# Substitutions in a minibinder against Tetragenococcus MazF

The target was MazF, the toxin component of a toxin-antitoxin addiction module from Tetragenococcus.

Target sequence: MNSKKSESYLPERQDIVWIDFDPSKGKEIQKRRPAVIVSSKKYSQLTGLTVVIPVTHATNNRFLNTDFLVPIQDGKVNGFANPLQIFSFDFKKRKIKKAGQVNDAAYAKIQQTLLFVVSSSNG

Starting binder sequence: GDFDIDDDDVFTNEELMLLFFGDEEPEYDSMDGIRLGVIKQLIAVYKNDIKHAEKNLADSDDPELLKELIKMLKQALKQAQKEARELKKRQ

Predicted structure:
């Protein structure tokens, strides 16, 4: 009955996804990484783009012991979401695949950090 | 986990800066430096998304809404550029 268009995943905020990141030229960083979606499904539907923040296991990140990195524990994807690194991707070209969802507390922390960093501030 | 085969991070901060900002490095030693770094990334995102949306406007399923989104992104870009200048002056 509906064999035609069942593969279209539209990223929604709070989703954890696997997605292909562009490699640095000549660098050996793995291209496919987990990320958290921070833009809406409607944004993605309208533009074909999704805004993401990476999930990393980085122990060399200078912010690891701060409140900026948000622990992500979703059974399949474990690590730290880094709201200080923001990407916009054409998600169909980057083979996006849903992997799970950030829990509400962790996602609220991600939003709070983004708002704190990008809000108009006097100091 | 499944994705950490010999990898500690997706990209280093330096690699991200080169991808988004070329040779300019953000100042990570202060809150204003952190904010400036993220705002520069948002500027790059806004510019990218505006360009992509304008290129696809003719093929959009809802071109009037996409036009409104482009207008909003341009306003956000202008505000982000203003904030970046103000943060740079304080450093």
């Amino acid at each position: 009955m509906n064999s035609k268009k069942s593969e279209s995943y539209l990223p929604e905020r709070q989703d954890i996804v696997w997605i292909d990141f562009d490699p640095s030229k000549g660098k050996e960083i793995q291209k496919r990484r987990p990320a958290v979606i921070v833009s809406s499904k409607k944004y993605s539907q309208l533009t074909g783009l999704t805004v993401v923040i990476p999930v990393t296991h980085a122990t060399n990140n200078r912010f690891l012991n701060t409140d900026f990195l948000v622990p992500i524990q979703d059974g399949k994807v474990n690590g730290f979401a880094n709201p200080l690194q923001i990407f916009s991707f054409d998600f169909k070209k980057r083979k996006i695949k849903k992997a799970g969802q950030v829990n509400d507390a962790a996602y609220a922390k991600i939003q709070q950090t983004l708002l704190f960093v990008v809000s108009s501030s006097n100091g | 986990g499944d994705f950490d085969i010999d990898d500690d991070d997706v990209f280093t901060n330096e690699e991200l800066m080169l991808l988004f900002f070329g040779d300019e490095e953000p100042e990570y030693d202060s809150m204003d430096g952190i904010r400036l770094g993220v705002i520069k990334q948002l500027i790059a995102v806004y510019k990218n998304d505006i360009k992509h949306a304008e290129k696809n406007l003719a093929d959009s399923d809802d071109p009037e809404l996409l036009k409104e989104l482009i207008k909003m992104l341009k306003q956000a870009l202008k505000q982000a550029q203003k904030e970046a200048r103000e943060l740079k002056k304080r450093q």

All structures and binding effects described here were computed, and none was measured experimentally.

## Helix 1 and its surroundings

The L16I+L66H mutant was predicted to bind the target far less avidly than the starting design. Binder Leu16 had grazed target Gln85, and Leu66, in helix 3, had packed against target Leu46. Polar histidine may have suited that leucine poorly, but no reliable pose emerged to test the idea.

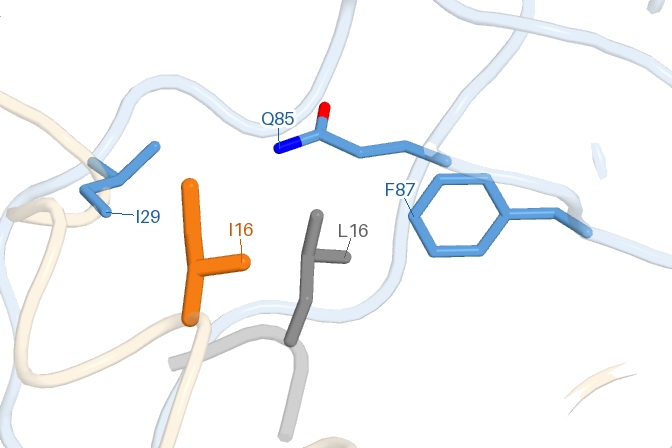
L16I near target Ile29, Gln85 and Phe87, overlaid on the earlier pose, with the old side chain gray, the new one orange and target residues blue. Here and below, any dashes link polar atoms that lie close in one sampled model; some don't hold up in repeat predictions, and the text doesn't count them.

F11I+E15M, applied to the starting design, yielded a looser binder in the prediction. Binder loop position 11 made no consistent contact with either side chain, and Met15 lost the glutamate's marginal contact with target Ile29. The pose shifted, but these small differences did not explain the decline.

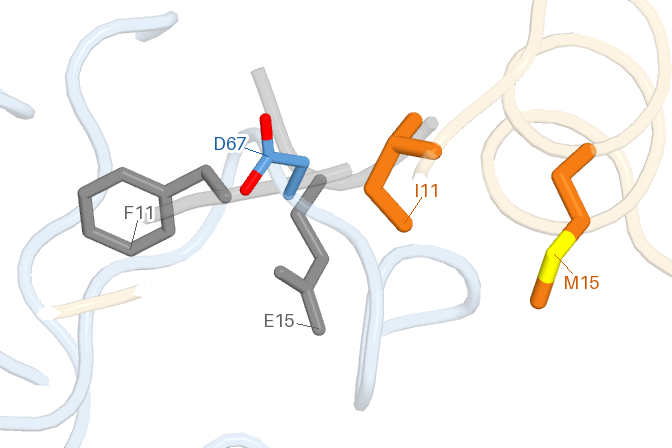
F11I+E15M near target Asp67, with the old binder overlaid on the new pose.

## Helix 2 and the flanking positions

For L16I+R35Y, the computed effect on binding was strongly unfavorable. Binder Arg35, in helix 2, had packed against target Val117 and Ser121 and hydrogen-bonded to that serine. In a shifted pose, Tyr35 lay against target Phe116 instead, while Ile16 packed against target Gln85. Losing the polar link may have mattered, although L16I could also have contributed.

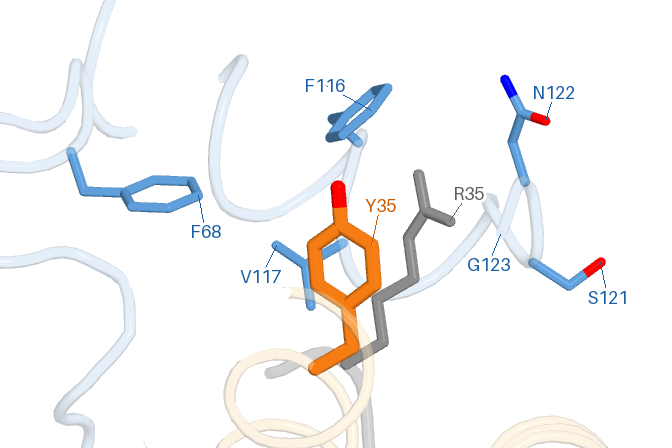
R35Y with target Phe68, Phe116, Val117 and Ser121.

The D32E+R35Q mutant was expected to bind about as well as the starting design and was not retained. Binder Gln35 kept the packing on target Val117 and hydrogen-bonded to the backbone of target Val117 and Ser119, while Glu32 only brushed target Gly123. The pose moved and the binder's N-terminal loop gained contacts. A flexible hydrogen-bond donor thus appeared adequate at position 35, even without a charge.

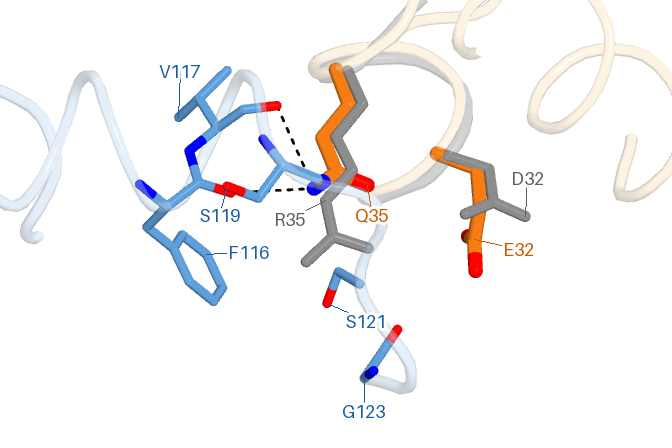
R35Q and D32E with target Phe116, Val117, Ser119, Ser121 and Gly123.

D8E+H52K gave a much weaker predicted binder than the starting design. Binder loop position 8 stayed clear of the target. Lys52 preserved the histidine's packing on target Leu49 but exchanged a hydrogen bond to the backbone of target Thr47 for a salt bridge with target Asp90. Binder Ile34 also lost target Phe68. An exposed ion pair was perhaps a poor substitute for these contacts.

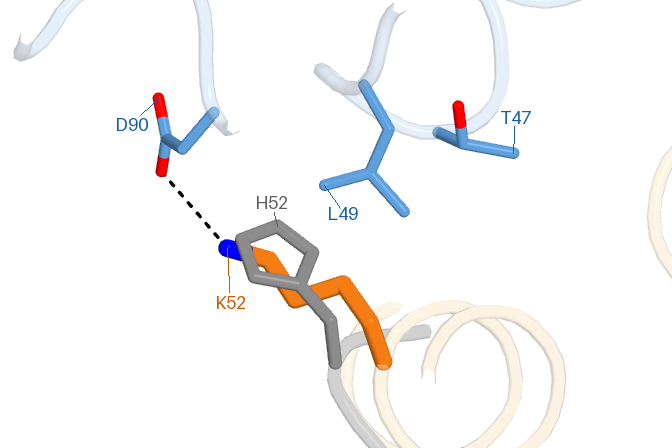
H52K with target Thr47, Leu49 and Asp90.

L42K+L66F was highly unfavorable for modelled binding. Binder Leu42 had rested on target Ile86 and Val118, and Leu66 on target Leu46. The candidate had no dependable pose. Burying a lysine charge among aliphatic side chains would be costly, although the bulkier Phe66 might have shared responsibility.

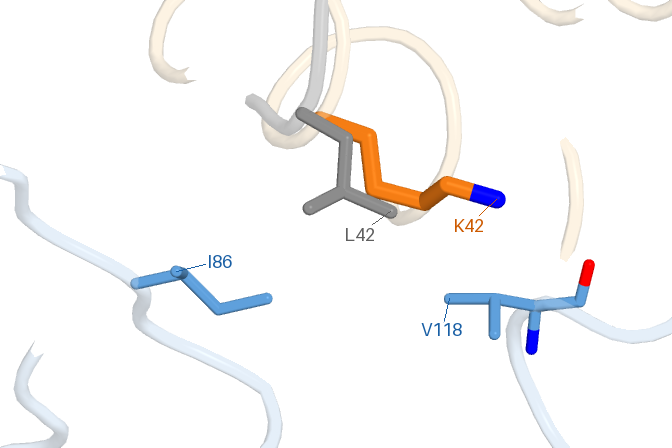
L42K near target Ile86 and Val118, overlaid on the earlier pose.

The D7S+E15H mutant was predicted to bind far more weakly than the starting design. Binder Glu15 had only skimmed target Ile29, and neither new residue held a steady contact in the altered pose. Both substitutions removed negative charge, but the contacts offered no explanation for so large a change.

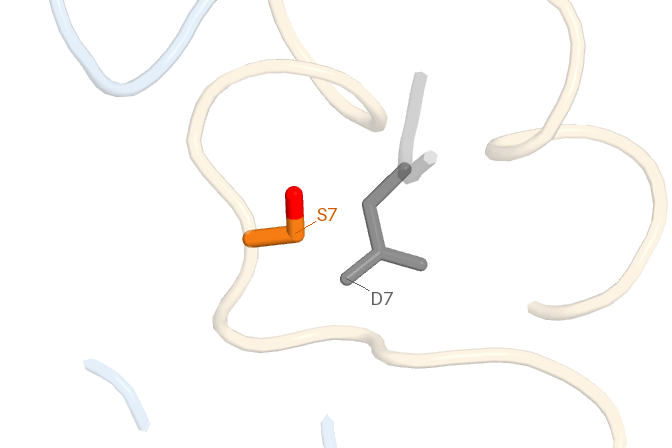
D7S, with the old binder overlaid on the new pose and no target residue close enough to draw.

## Helix 3 and the adjoining surface

M17Q+E83L yielded a tighter predicted binder and replaced the starting sequence as the best design so far. Binder position 17 engaged the target in neither form. In helix 3, Glu83 had lain loosely beside target Ser119, Ser120 and Ser121, whereas Leu83 packed against target Val118. As the pose adjusted, binder Arg35 bonded to the backbone of target Ser119, and Val38 reached target Ile86. Covering the valine with a nonpolar side chain was a plausible source of the gain, though it was not isolated from M17Q.

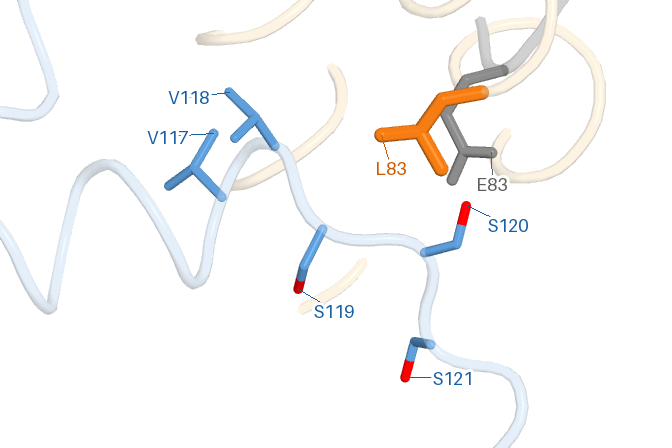
E83L beside target Val117, Val118, Ser119, Ser120 and Ser121.

The computed effect of E25Q+L83I was unfavorable relative to this new design. Binder loop residue Glu25 had packed against target Arg62, a contact that glutamine lost. Ile83 met target Ser120 instead of Val118, and binder Val38 left target Ile86 in the shifted pose. Side-chain shape may therefore have mattered at position 83, as well as hydrophobicity.

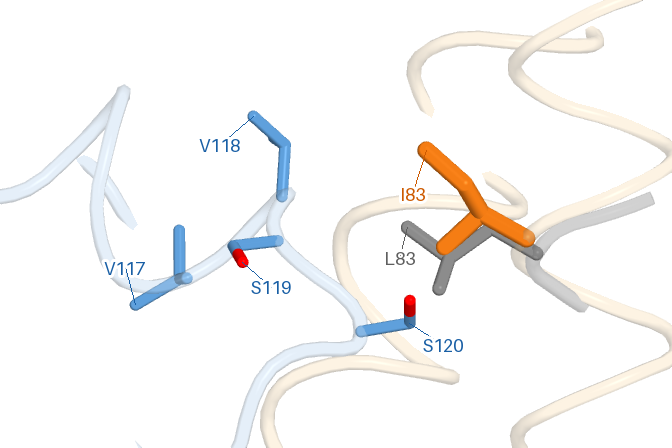
L83I beside target Val117, Val118, Ser119 and Ser120.

The E27L+L66K mutant was expected to bind much less avidly than the best design so far. Binder Leu27 lost the glutamate's faint contact with target Arg62. Lys66 hydrogen-bonded to the backbone of target Leu46 in place of the former packing, and the binder repositioned, gaining other contacts. Histidine, phenylalanine and lysine at position 66 had now all accompanied large predicted losses, suggesting a preference for leucine, although each came with another substitution.

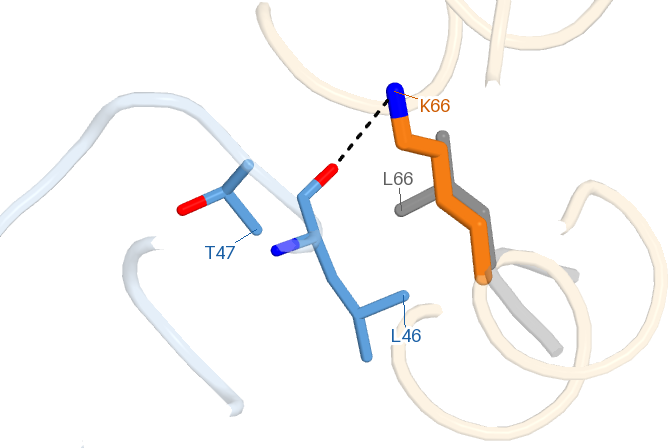
L66K with target Leu46 and Thr47.

V45I+L65E produced a stronger binder in the model and became the best design so far. In a shifted pose, binder Ile45, in helix 2, met the same target residues as valine, Ile86, Phe87 and Ser88, and its extra carbon may have filled the space better. Glu65 retained the leucine's packing on target Leu46 and added a salt bridge with target Lys42. This candidate alone could not apportion the gain.

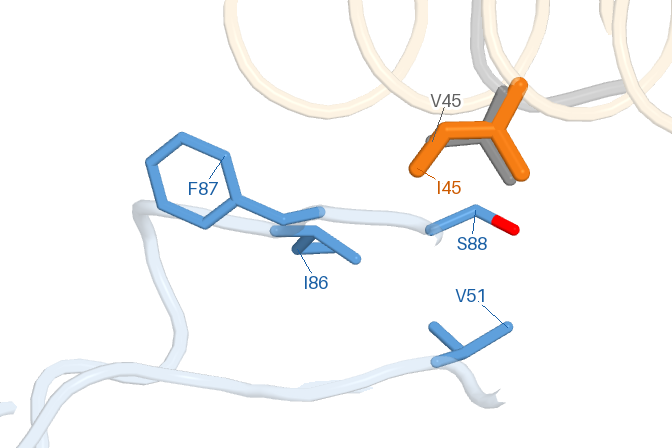
V45I with target Val51, Ile86, Phe87 and Ser88.

## The hydrophobic face and its rim

R35M+V38K was strongly unfavorable for predicted binding. Binder Met35 lost the arginine's backbone hydrogen bonds and only grazed target Phe116. Lys38 still packed against target Leu84 and Val117, but brought a charge to a nonpolar surface. The pose changed, separating binder Tyr28 from target Phe63, and Met31 from target Phe68 and Phe116. New contacts from the N-terminal loop apparently did not compensate.

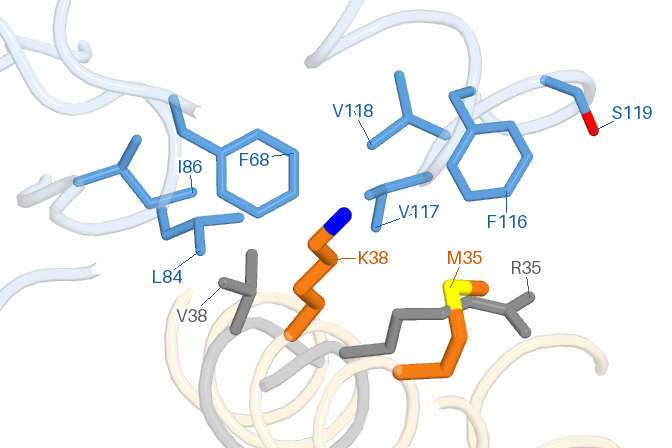
R35M+V38K with target Phe68, Leu84, Ile86, Phe116, Val117 and Ser119.

The F3L+L73A mutant was predicted to bind less avidly than the best design so far. Binder Leu3 reached target Lys76 from a previously unengaged position, and neighboring loop residues gained contacts as the pose moved. In helix 3, however, Ala73 lost the leucine's packing on target Tyr43, probably because it was too short.

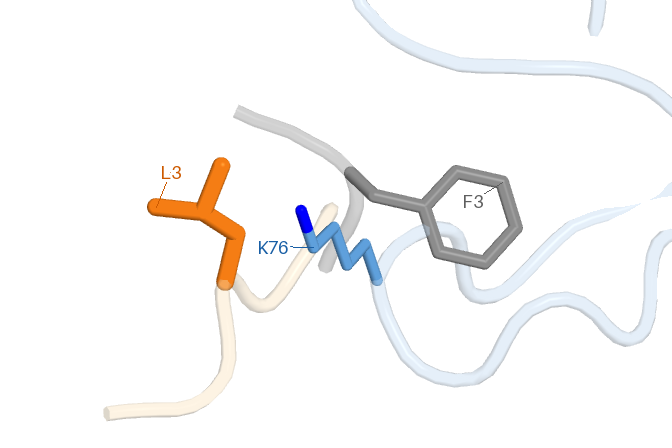
F3L near target Lys76, with the old binder overlaid on the new pose.

D2F+E65K yielded a binder computed to be roughly equivalent to the best design so far, which was kept. Binder position 2 remained unengaged. In a shifted pose, Lys65 still packed against target Leu46, but placed a like charge beside target Lys42. This tolerance suggested that the salt bridge contributed little.

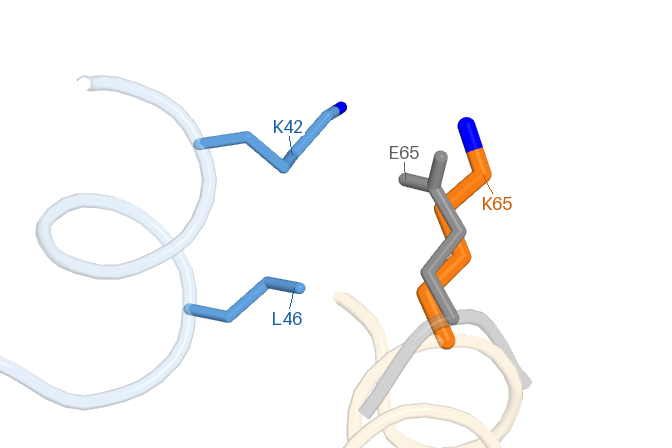
E65K with target Lys42 and Leu46.

For D2N+R35W, the modelled effect on binding was unfavorable. Binder Asn2 brushed target Lys76, while Trp35 packed against target Phe116 and lost the arginine's backbone hydrogen bonds. With the pose displaced, binder Met31 left that phenylalanine, and Ile39 and Leu83 left target Val118. Like tyrosine and methionine, tryptophan seemed to turn position 35 away from its polar partners.

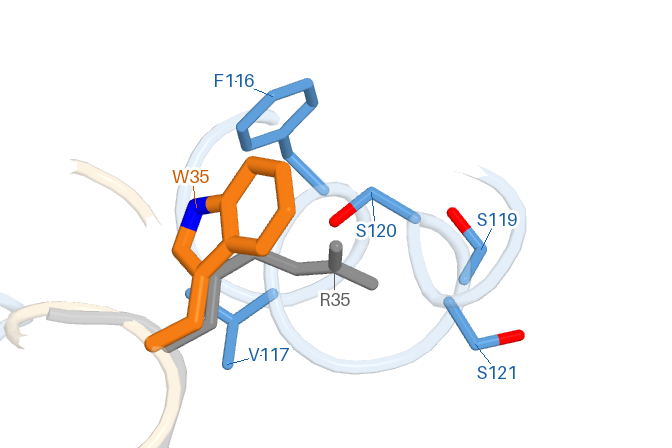
R35W with target Phe116, Val117, Ser119, Ser120 and Ser121.

The M31L+E65K mutant was expected to bind essentially as the best design so far did and was not adopted. Despite a change of pose, binder Leu31 reproduced methionine's packing on target Phe68 and Phe116, and Lys65 stayed on target Leu46. Losing the salt bridge again had no evident cost, which indirectly pointed to V45I as the likelier source of the earlier gain.

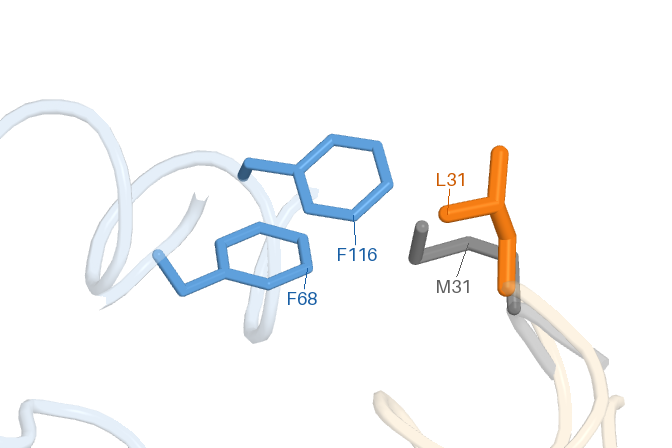
M31L with target Phe68 and Phe116.

E15D+L73Y gave a looser predicted binder than the best design so far. Binder position 15 had no lasting contact before or after, and Tyr73 packed against target Tyr43 as leucine had. The larger ring may have forced the accompanying shift, in which binder Phe11 traded target Phe87 for Phe21 and Arg33, but the contacts did not settle the cause.

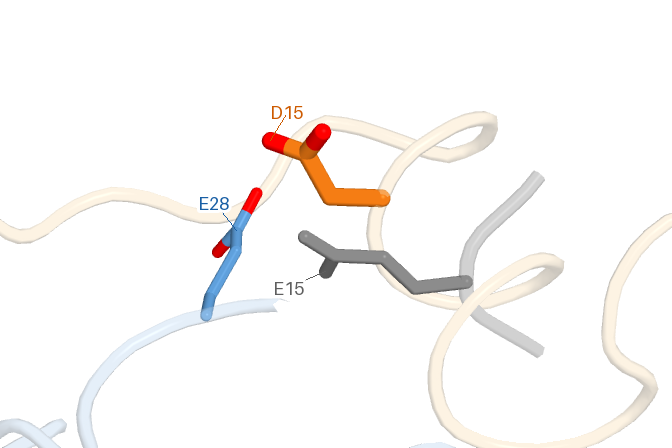
E15D near target Glu28, with the old binder overlaid on the new pose.

## The complete interface

The best design overall carried M17Q+V45I+L65E+E83L. It had a confidently modelled interface and was predicted to bind far better than the starting design.

Final binder sequence: GDFDIDDDDVFTNEELQLLFFGDEEPEYDSMDGIRLGVIKQLIAIYKNDIKHAEKNLADSDDPEELKELIKMLKQALKQAQKLARELKKRQ

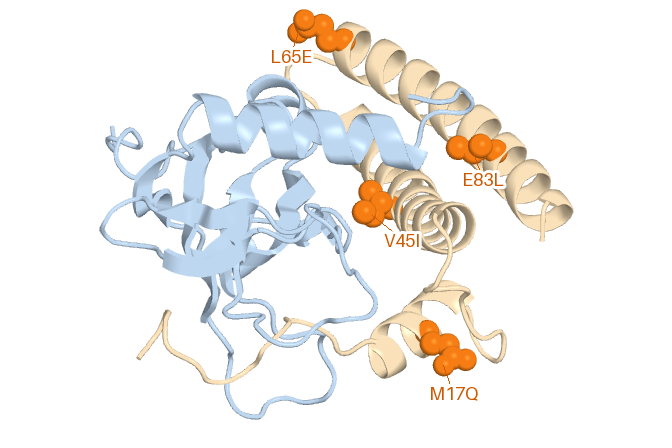
The final complex, with the target pale blue, the binder pale orange and side chains that differ from the start as orange spheres.

Because substitutions came in pairs, preferences at single positions remained inferences. The predictions favored a nonpolar face on binder helix 2: methionine or leucine at 31 against target Phe68 and Phe116, Ile34 and Val38 against target Leu84, and Leu42 and Ile45 against target Ile86. On helix 3, they favored leucines at 66, 69 and 73 over target Leu46 and Tyr43, and at 83 against target Val118. Binder position 65 accepted either charge while it packed on target Leu46.

Among polar contacts, the predictions favored arginine or glutamine at binder position 35, bonded to the backbone of target Val117 and Ser119, and His52, bonded to that of target Thr47. Binder Gln41 and Asp49 were never varied, but retained hydrogen bonds to the backbone of target Leu84 and Ile86, and to target Tyr43 and Ser88, respectively.

The models argued against lysine at binder positions 38, 42 and 52, aromatic residues or methionine at 35, and the tested replacements for Leu66, Leu73 and Leu83. Extra contacts from the N-terminal loop were no sign of improvement, and the predictions favored preserving close aliphatic packing and backbone hydrogen bonds over adding salt bridges.